Nanobody design against a bacterial RidA family protein

Target, a RidA family protein from bacteria: MSKAVIDTASATVYISGQVDWDMNHQVSCHTVEGQLKKVLTNLTTVLDAAGSSIENLLNLRIYVRGELGEFMGDIAPILVQYLGESRPALTGIGVASLASKEILVEIEATAALK

Starting nanobody, numbered sequentially along the chain: QVQLQESGGGLVQAGGSLRLSCAGSGRLTDSFLVAWFRQAPGKEREFVSSIDLGSGKTVYRDSVKGRFTIARDNAANAVYLQMNSLKPEDTAVYYCAAFDMRRLALYWGQGTQVTVSS

Predicted structure:
Amino acid sequence: MSKAVIDTASATVYISGQVDWDMNHQVSCHTVEGQLKKVLTNLTTVLDAAGSSIENLLNLRIYVRGELGEFMGDIAPILVQYLGESRPALTGIGVASLASKEILVEIEATAALK
Amino acid sequence: QVQLQESGGGLVQAGGSLRLSCAGSGRLTDSFLVAWFRQAPGKEREFVSSIDLGSGKTVYRDSVKGRFTIARDNAANAVYLQMNSLKPEDTAVYYCAAFDMRRLALYWGQGTQVTVSS
Repeated sequence: MSKAVIDTASATVYISGQVDWDMNHQVSCHTVEGQLKKVLTNLTTVLDAAGSSIENLLNLRIYVRGELGEFMGDIAPILVQYLGESRPALTGIGVASLASKEILVEIEATAALK
Repeated sequence: QVQLQESGGGLVQAGGSLRLSCAGSGRLTDSFLVAWFRQAPGKEREFVSSIDLGSGKTVYRDSVKGRFTIARDNAANAVYLQMNSLKPEDTAVYYCAAFDMRRLALYWGQGTQVTVSS
């Protein structure tokens, strides 16, 4: 399963959901804030490897385990700091479950190539 | 839809103080997070401080903590940034951003210049 897929005809990269997993599928943090920071670091790594960047983001979907409104105050300062001048289309979704009980936040994205 | 206007920038000696204000043309309700960013010439725009207008929770960049204070001014439909003990490295264009946490929409102001002379 690929972390990202490039459509060269449209110059677009499609990025699968990023989570706070290491190589052994272990989370590094047990808070939404901590996991989100790691997820965003992972997203940047995938964007760089694909020949894209944060300013080339087109769409972000943010999935939070639980009621989204309860966590939005914790998410917003981190997300605003990460995006800076970037203004992708943004969707936030509260979900019942993610890949495992320890996964609290996941981000999928679409970006343009440089 | 919100338009933001910054004010209060200017030239000040090191050790001095300035107060920046970010006023919204539309109502800045409790669903907003308001943040200050700054950008020095040739550098990337960096986060300075934010306030969650619903909870009152504030966040500060480490280099400004204890010197800068962000707060809501309900009477003026605005957020201010009180900057004390200014240093030359604080020289930058300061931008206000407002994030509507309900609509997931981000709005930017035009920026105001702060110059700190040594």

All structures and binding effects described here were computed, and none was measured.

The first mutant changed the nanobody's Met101 to Ala and Leu106 to Val, both in CDR3. Met101 had rested on the target's helix at Met72 and Ala76, and Leu106 on target Val80. Predicted binding was greatly reduced against the starting design, which stayed the reference. No reliable pose emerged. Both replacements shorten a nonpolar side chain, which probably left the helix poorly covered.

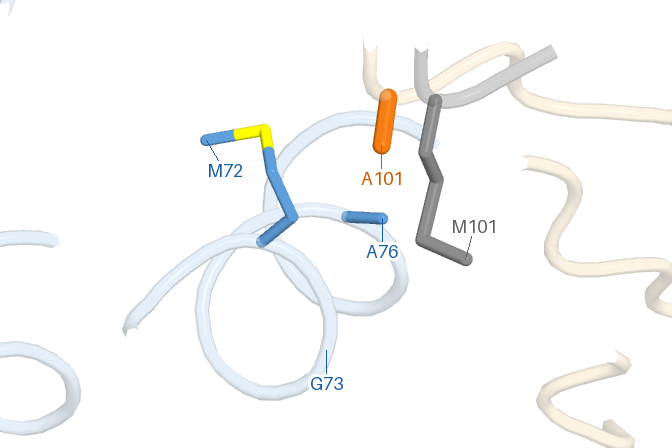
Met101 to Ala beside target Met72, Gly73 and Ala76, with the old side chain gray, the new one orange and target residues blue. Here and below, any dashes link polar atoms that lie close in one sampled model; the description keeps to bonds found in a majority of the models.

Lys57 to Phe in CDR2 was combined with Leu104 to Trp and Leu106 to Ile in CDR3. Lys57 had formed a salt bridge with target Asp74, Leu104 had contacted target Met72, Leu90 and Thr91, and Leu106 had met Val80. The mutant ranked far worse and could not be placed confidently. The missing charge, bulky indole or altered branching could each have been responsible.

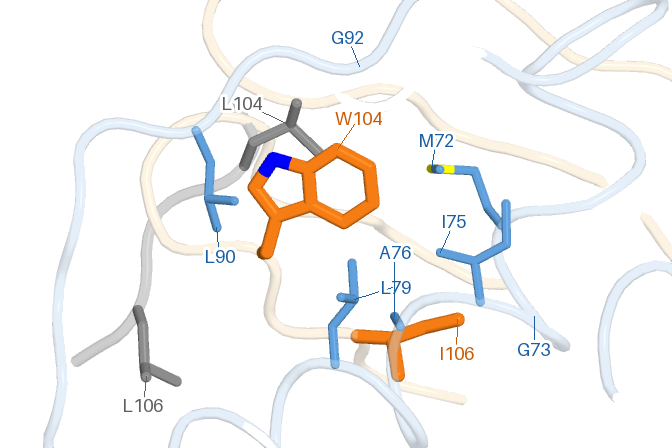
Leu104 to Trp and Leu106 to Ile near target Met72, Ala76, Leu79 and Leu90.

Next came Asp52 to Phe in CDR2, with Met101 to Lys. Asp52 had only grazed target Gly73, while Met101 lay on Met72 and Ala76. The pair was expected to reduce affinity sharply, and the pose was uncertain. A charge may be poorly tolerated on that nonpolar patch, though the new ring could also have interfered.

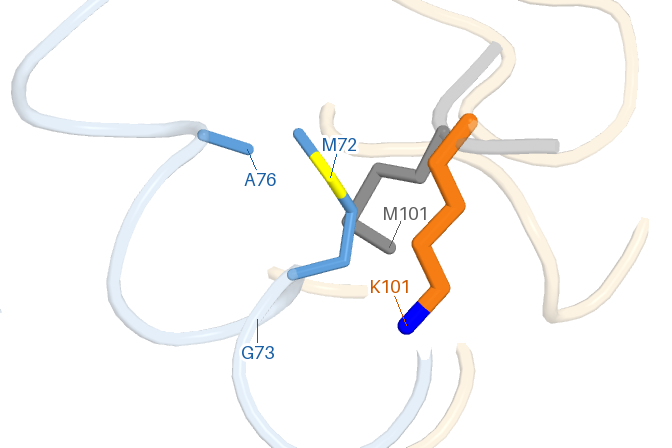
Met101 to Lys, overlaid on the reference pose, by target Met72, Gly73 and Ala76.

Another mutant carried Ser50 to Val in CDR2, Leu104 to Phe and Leu106 to Met. Ser50 had lightly touched target Pro77, Leu104 had lain on Met72, Leu90 and Thr91, and Leu106 on Val80. It ranked much worse, with no dependable pose. Crowding by the valine or the ring was possible, but the replacements could not be judged separately.

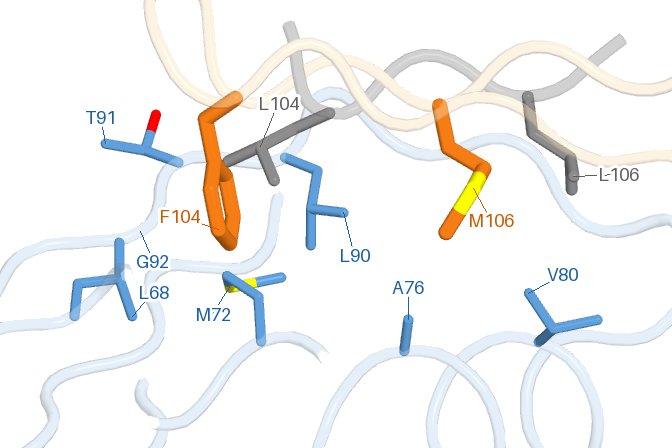
Leu104 to Phe and Leu106 to Met near target Met72, Val80 and Leu90.

Leu106 to Ala was then tested alone, trimming the side chain that met target Val80. Predicted binding fell steeply, and the complex had no convincing arrangement. This position apparently needed more nonpolar reach than a methyl group provides.

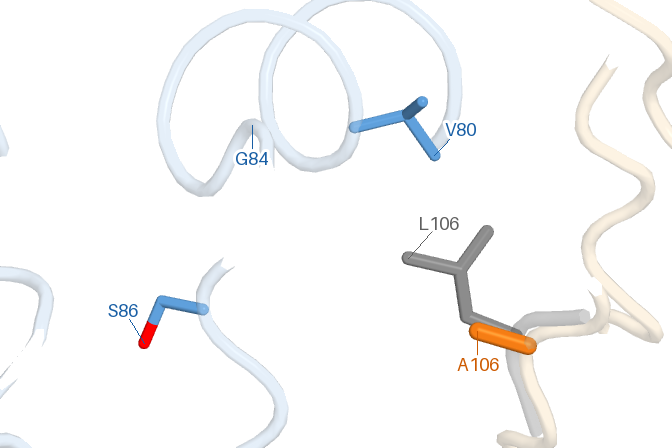
Leu106 to Ala, overlaid on the reference pose, near target Val80, Gly84 and Ser86.

Thr29 to Ser and Phe32 to Tyr, both in CDR1, were made with Leu104 to Met. The CDR1 residues had no lasting target contact, whereas Leu104 touched Met72, Leu90 and Thr91. Predicted binding was improved, and this mutant became the reference. Met104 kept target Met72 and Leu90 but not Thr91, and Ser29 and Tyr32 still made no steady contact. The contacts did not explain the gain.

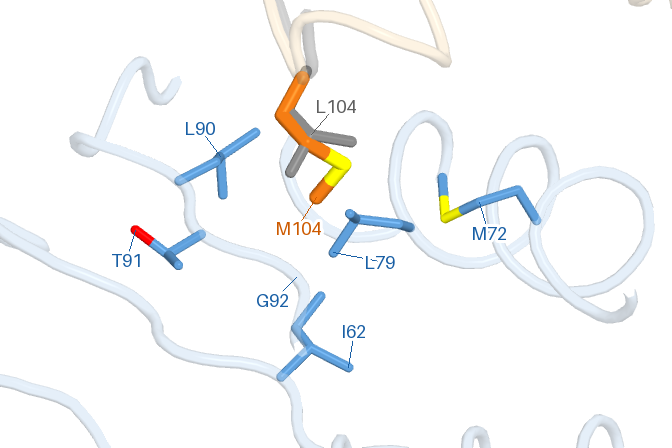
Leu104 to Met among target Met72, Leu79, Leu90 and Thr91.

Met104 to Tyr put an aromatic ring where methionine had touched target Met72 and Leu90. This mutant ranked worse and was dropped. Tyr104 reached the same residues, but the nanobody's framework Trp108 lost its contact with target Arg87. The rigid ring may have fitted less easily between helix and strand, nudging the nanobody.

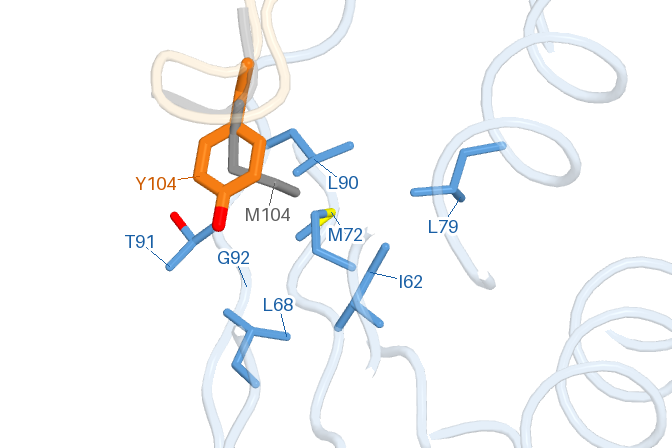
Met104 to Tyr among target Ile62, Met72, Leu79 and Leu90.

Ala35 to Phe enlarged a CDR1 residue that had just brushed target Val80. The replacement was expected to reduce affinity greatly. The pose shifted: Phe35 took over target Ala76 and Pro77 from the nanobody's Leu33, framework Arg45 stopped packing against target Glu85, and Trp108 moved onto target Val80. The ring probably found no room in the original arrangement.

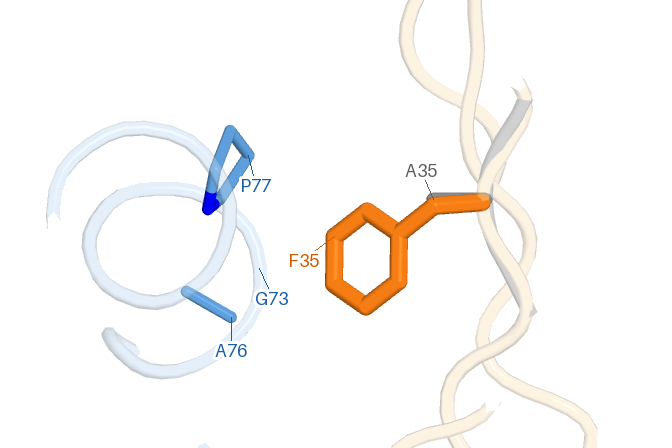
Ala35 to Phe near target Gly73, Ala76 and Pro77, with the earlier nanobody overlaid on the new pose.

Met104 to Leu restored the original residue where methionine contacted target Met72 and Leu90. Predicted binding was essentially unchanged, and the reference kept Met104. Leucine held those contacts and regained Thr91. Either aliphatic chain seemed to serve, suggesting that the earlier gain came from one or both CDR1 replacements.

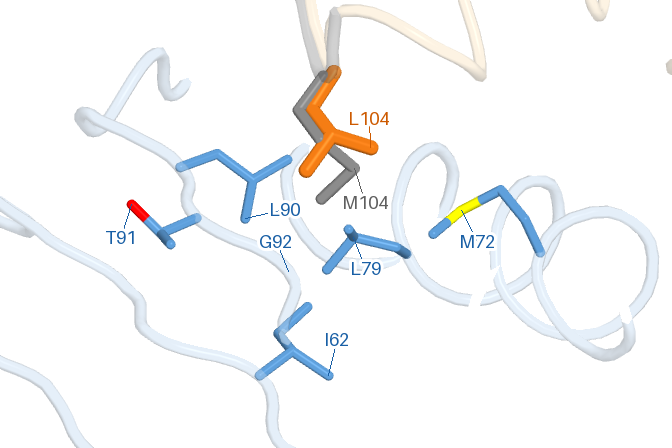
Met104 to Leu among target Met72, Leu90 and Thr91.

Ser31 to Asn in CDR1 and Ala105 to Gln in CDR3 altered residues with no persistent target contact. The mutant ranked better and was adopted as the reference. Neither new amide engaged the target steadily, and the nanobody's Trp108 lost a contact with target Glu85. An effect on loop shape was conceivable, but the contacts offered no explanation.

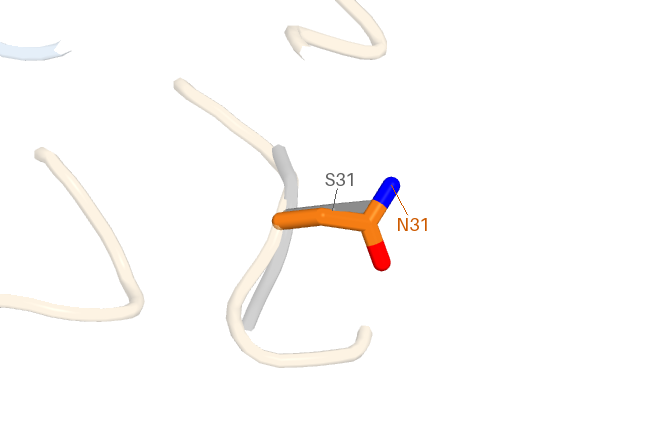
Ser31 to Asn, with no target residue near enough to draw.

Phe99 to Val removed a CDR3 ring that had spanned target Met72, Ala76, Val80 and Leu90. Predicted binding was severely reduced, and no trustworthy pose was found. Valine was probably too short to bridge the helix and the neighbouring strand.

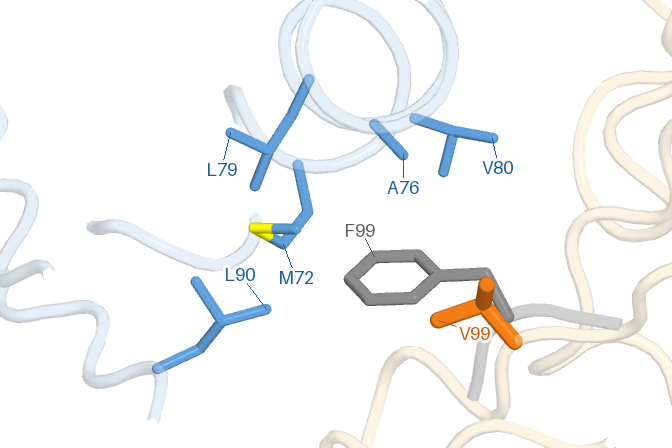
Phe99 to Val, overlaid on the reference pose, among target Met72, Ala76, Val80 and Leu90.

Leu33 to Gln, Phe99 to Trp and Met104 to Gly were made together. Leu33 had covered target Ala76 and Pro77, Phe99 the patch from Met72 to Leu90, and Met104 both Met72 and Leu90. The result ranked far worse and lacked a credible pose. Added polarity, a larger ring and a deleted side chain could all have disturbed the nonpolar core.

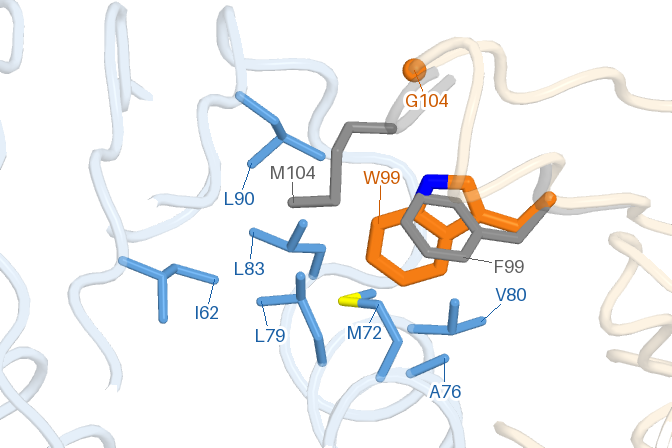
Phe99 to Trp and Met104 to Gly, overlaid on the reference pose, near target Met72, Ala76, Val80 and Leu90.

Phe99 to Tyr added only a hydroxyl to the ring lying on target Met72, Ala76, Val80 and Leu90. It was expected to reduce affinity markedly, and its placement was uncertain. The site likely offered neither space nor a hydrogen-bond partner for that group. Together with the valine result, this suggested a close fit to phenylalanine.

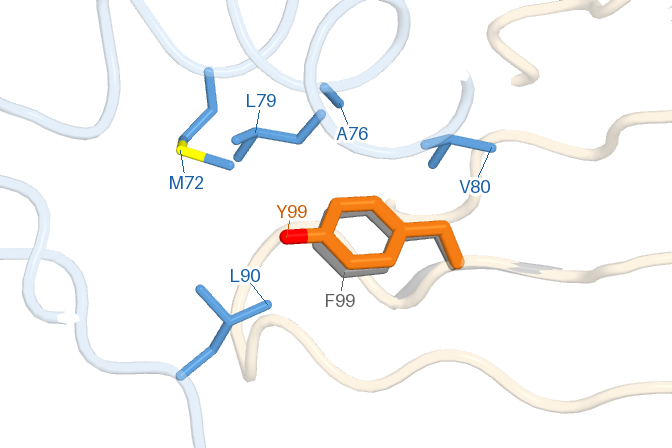
Phe99 to Tyr among target Met72, Ala76, Leu79, Val80 and Leu90.

A further mutant joined Leu33 to Pro, Val59 to Asn in CDR2 and Leu106 to Asp. Leu33 had sat on target Ala76 and Pro77, and Val59 had skimmed Pro77 and Gln81. In this reference, Leu106 only brushed Gly84 and Arg87. Predicted binding dropped heavily, with no settled pose. Proline may have distorted the backbone, and the polar replacements may have been costly to bury.

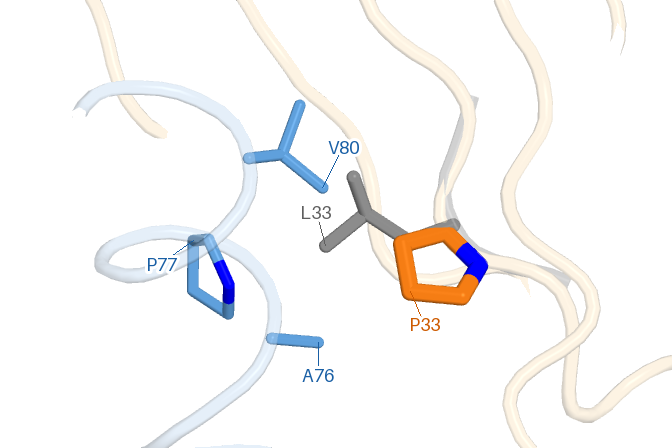
Leu33 to Pro, overlaid on the reference pose, by target Ala76, Pro77 and Val80.

Leu106 to Met was tried by itself, at the leucine that made only glancing contact with target Gly84 and Arg87. Predicted binding was improved, making this the new reference. Met106 lay against target Val80, so the longer, flexible chain probably recovered a nonpolar contact that leucine no longer made. The same replacement had appeared in an earlier mutant that ranked much worse, on a different background and alongside Val50 and Phe104.

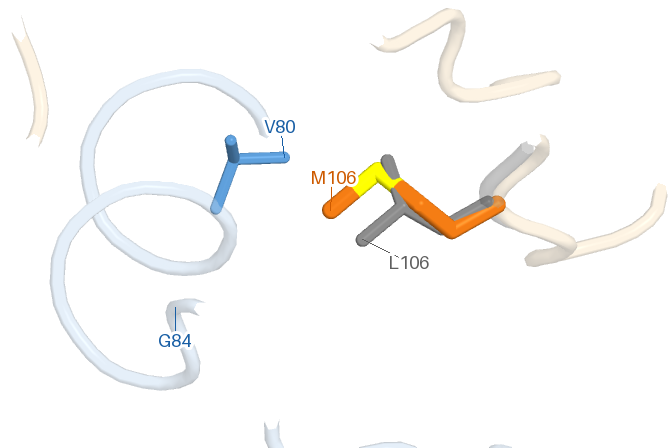
Leu106 to Met beside target Val80 and Gly84.

Met101 to Phe, Met104 to Leu and Met106 to Gly changed the CDR3 methionines together. Met101 had touched target Met72 and Ala76, Met104 by now Leu90, Thr91 and Gly92, and Met106 Val80. The mutant ranked far worse, without a reliable pose. Since Leu104 had been tolerated before, the ring at 101 or the missing side chain at 106 was the likelier cause.

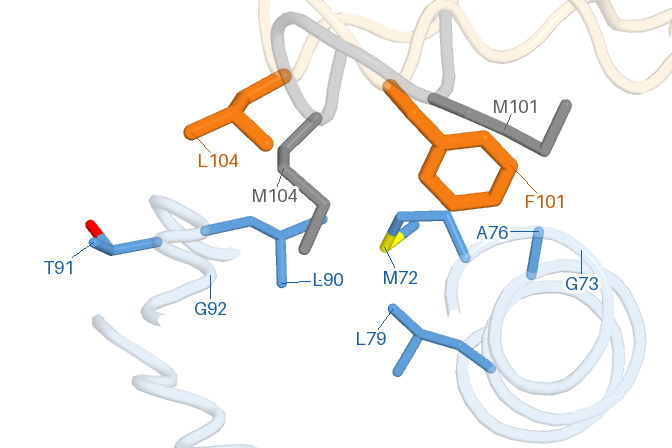
Met101 to Phe and Met104 to Leu, overlaid on the reference pose, near target Met72, Ala76, Leu90 and Thr91.

The best design was therefore the reference that introduced Met106. It carried Ser29, Asn31, Tyr32, Met104, Gln105 and Met106, ranked far better than the start and had a confidently predicted interface.

Final sequence: QVQLQESGGGLVQAGGSLRLSCAGSGRLSDNYLVAWFRQAPGKEREFVSSIDLGSGKTVYRDSVKGRFTIARDNAANAVYLQMNSLKPEDTAVYYCAAFDMRRMQMYWGQGTQVTVSS

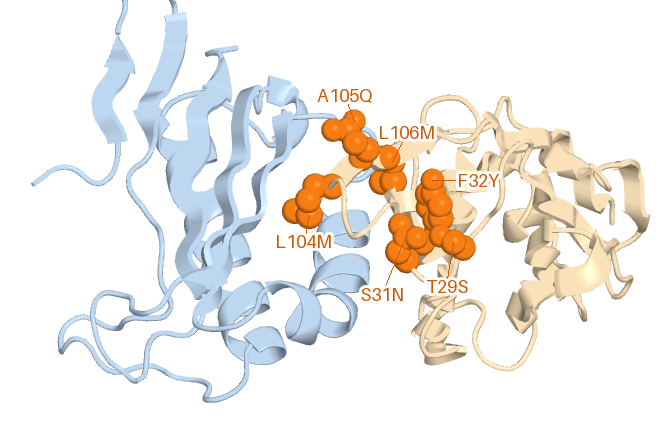
The final complex, with the target pale blue, the nanobody pale orange and side chains that differ from the start as orange spheres.

Overall, the predictions favored close nonpolar packing on the target's helix from Met72 to Gln81 and its strand from Leu90 to Gly92. They preferred the nanobody's Phe99 over Ala76, Val80 and Leu90, methionine or leucine at 104 against the strand, and methionine at 106 reaching Val80. Leu33 and Met101 completed the cover of the helix, although neither was replaced alone. In the framework, Phe37 met target Val80 and Gly84, Phe47 met Gln81, Trp108 met Gly84 and Arg87, and Arg45 formed a salt bridge with Glu85. Framework Glu44 lay near the like-charged target Glu55, a possible repulsion that went untested.

The predictions argued against a bulky residue at nanobody position 35, valine or tyrosine at 99, tyrosine at 104 and alanine at 106. Polar or charged replacements in the core also ranked poorly, though mostly in combinations. Modest replacements away from the contacts, in CDR1 and at 105, accompanied predicted gains for reasons that remained unclear.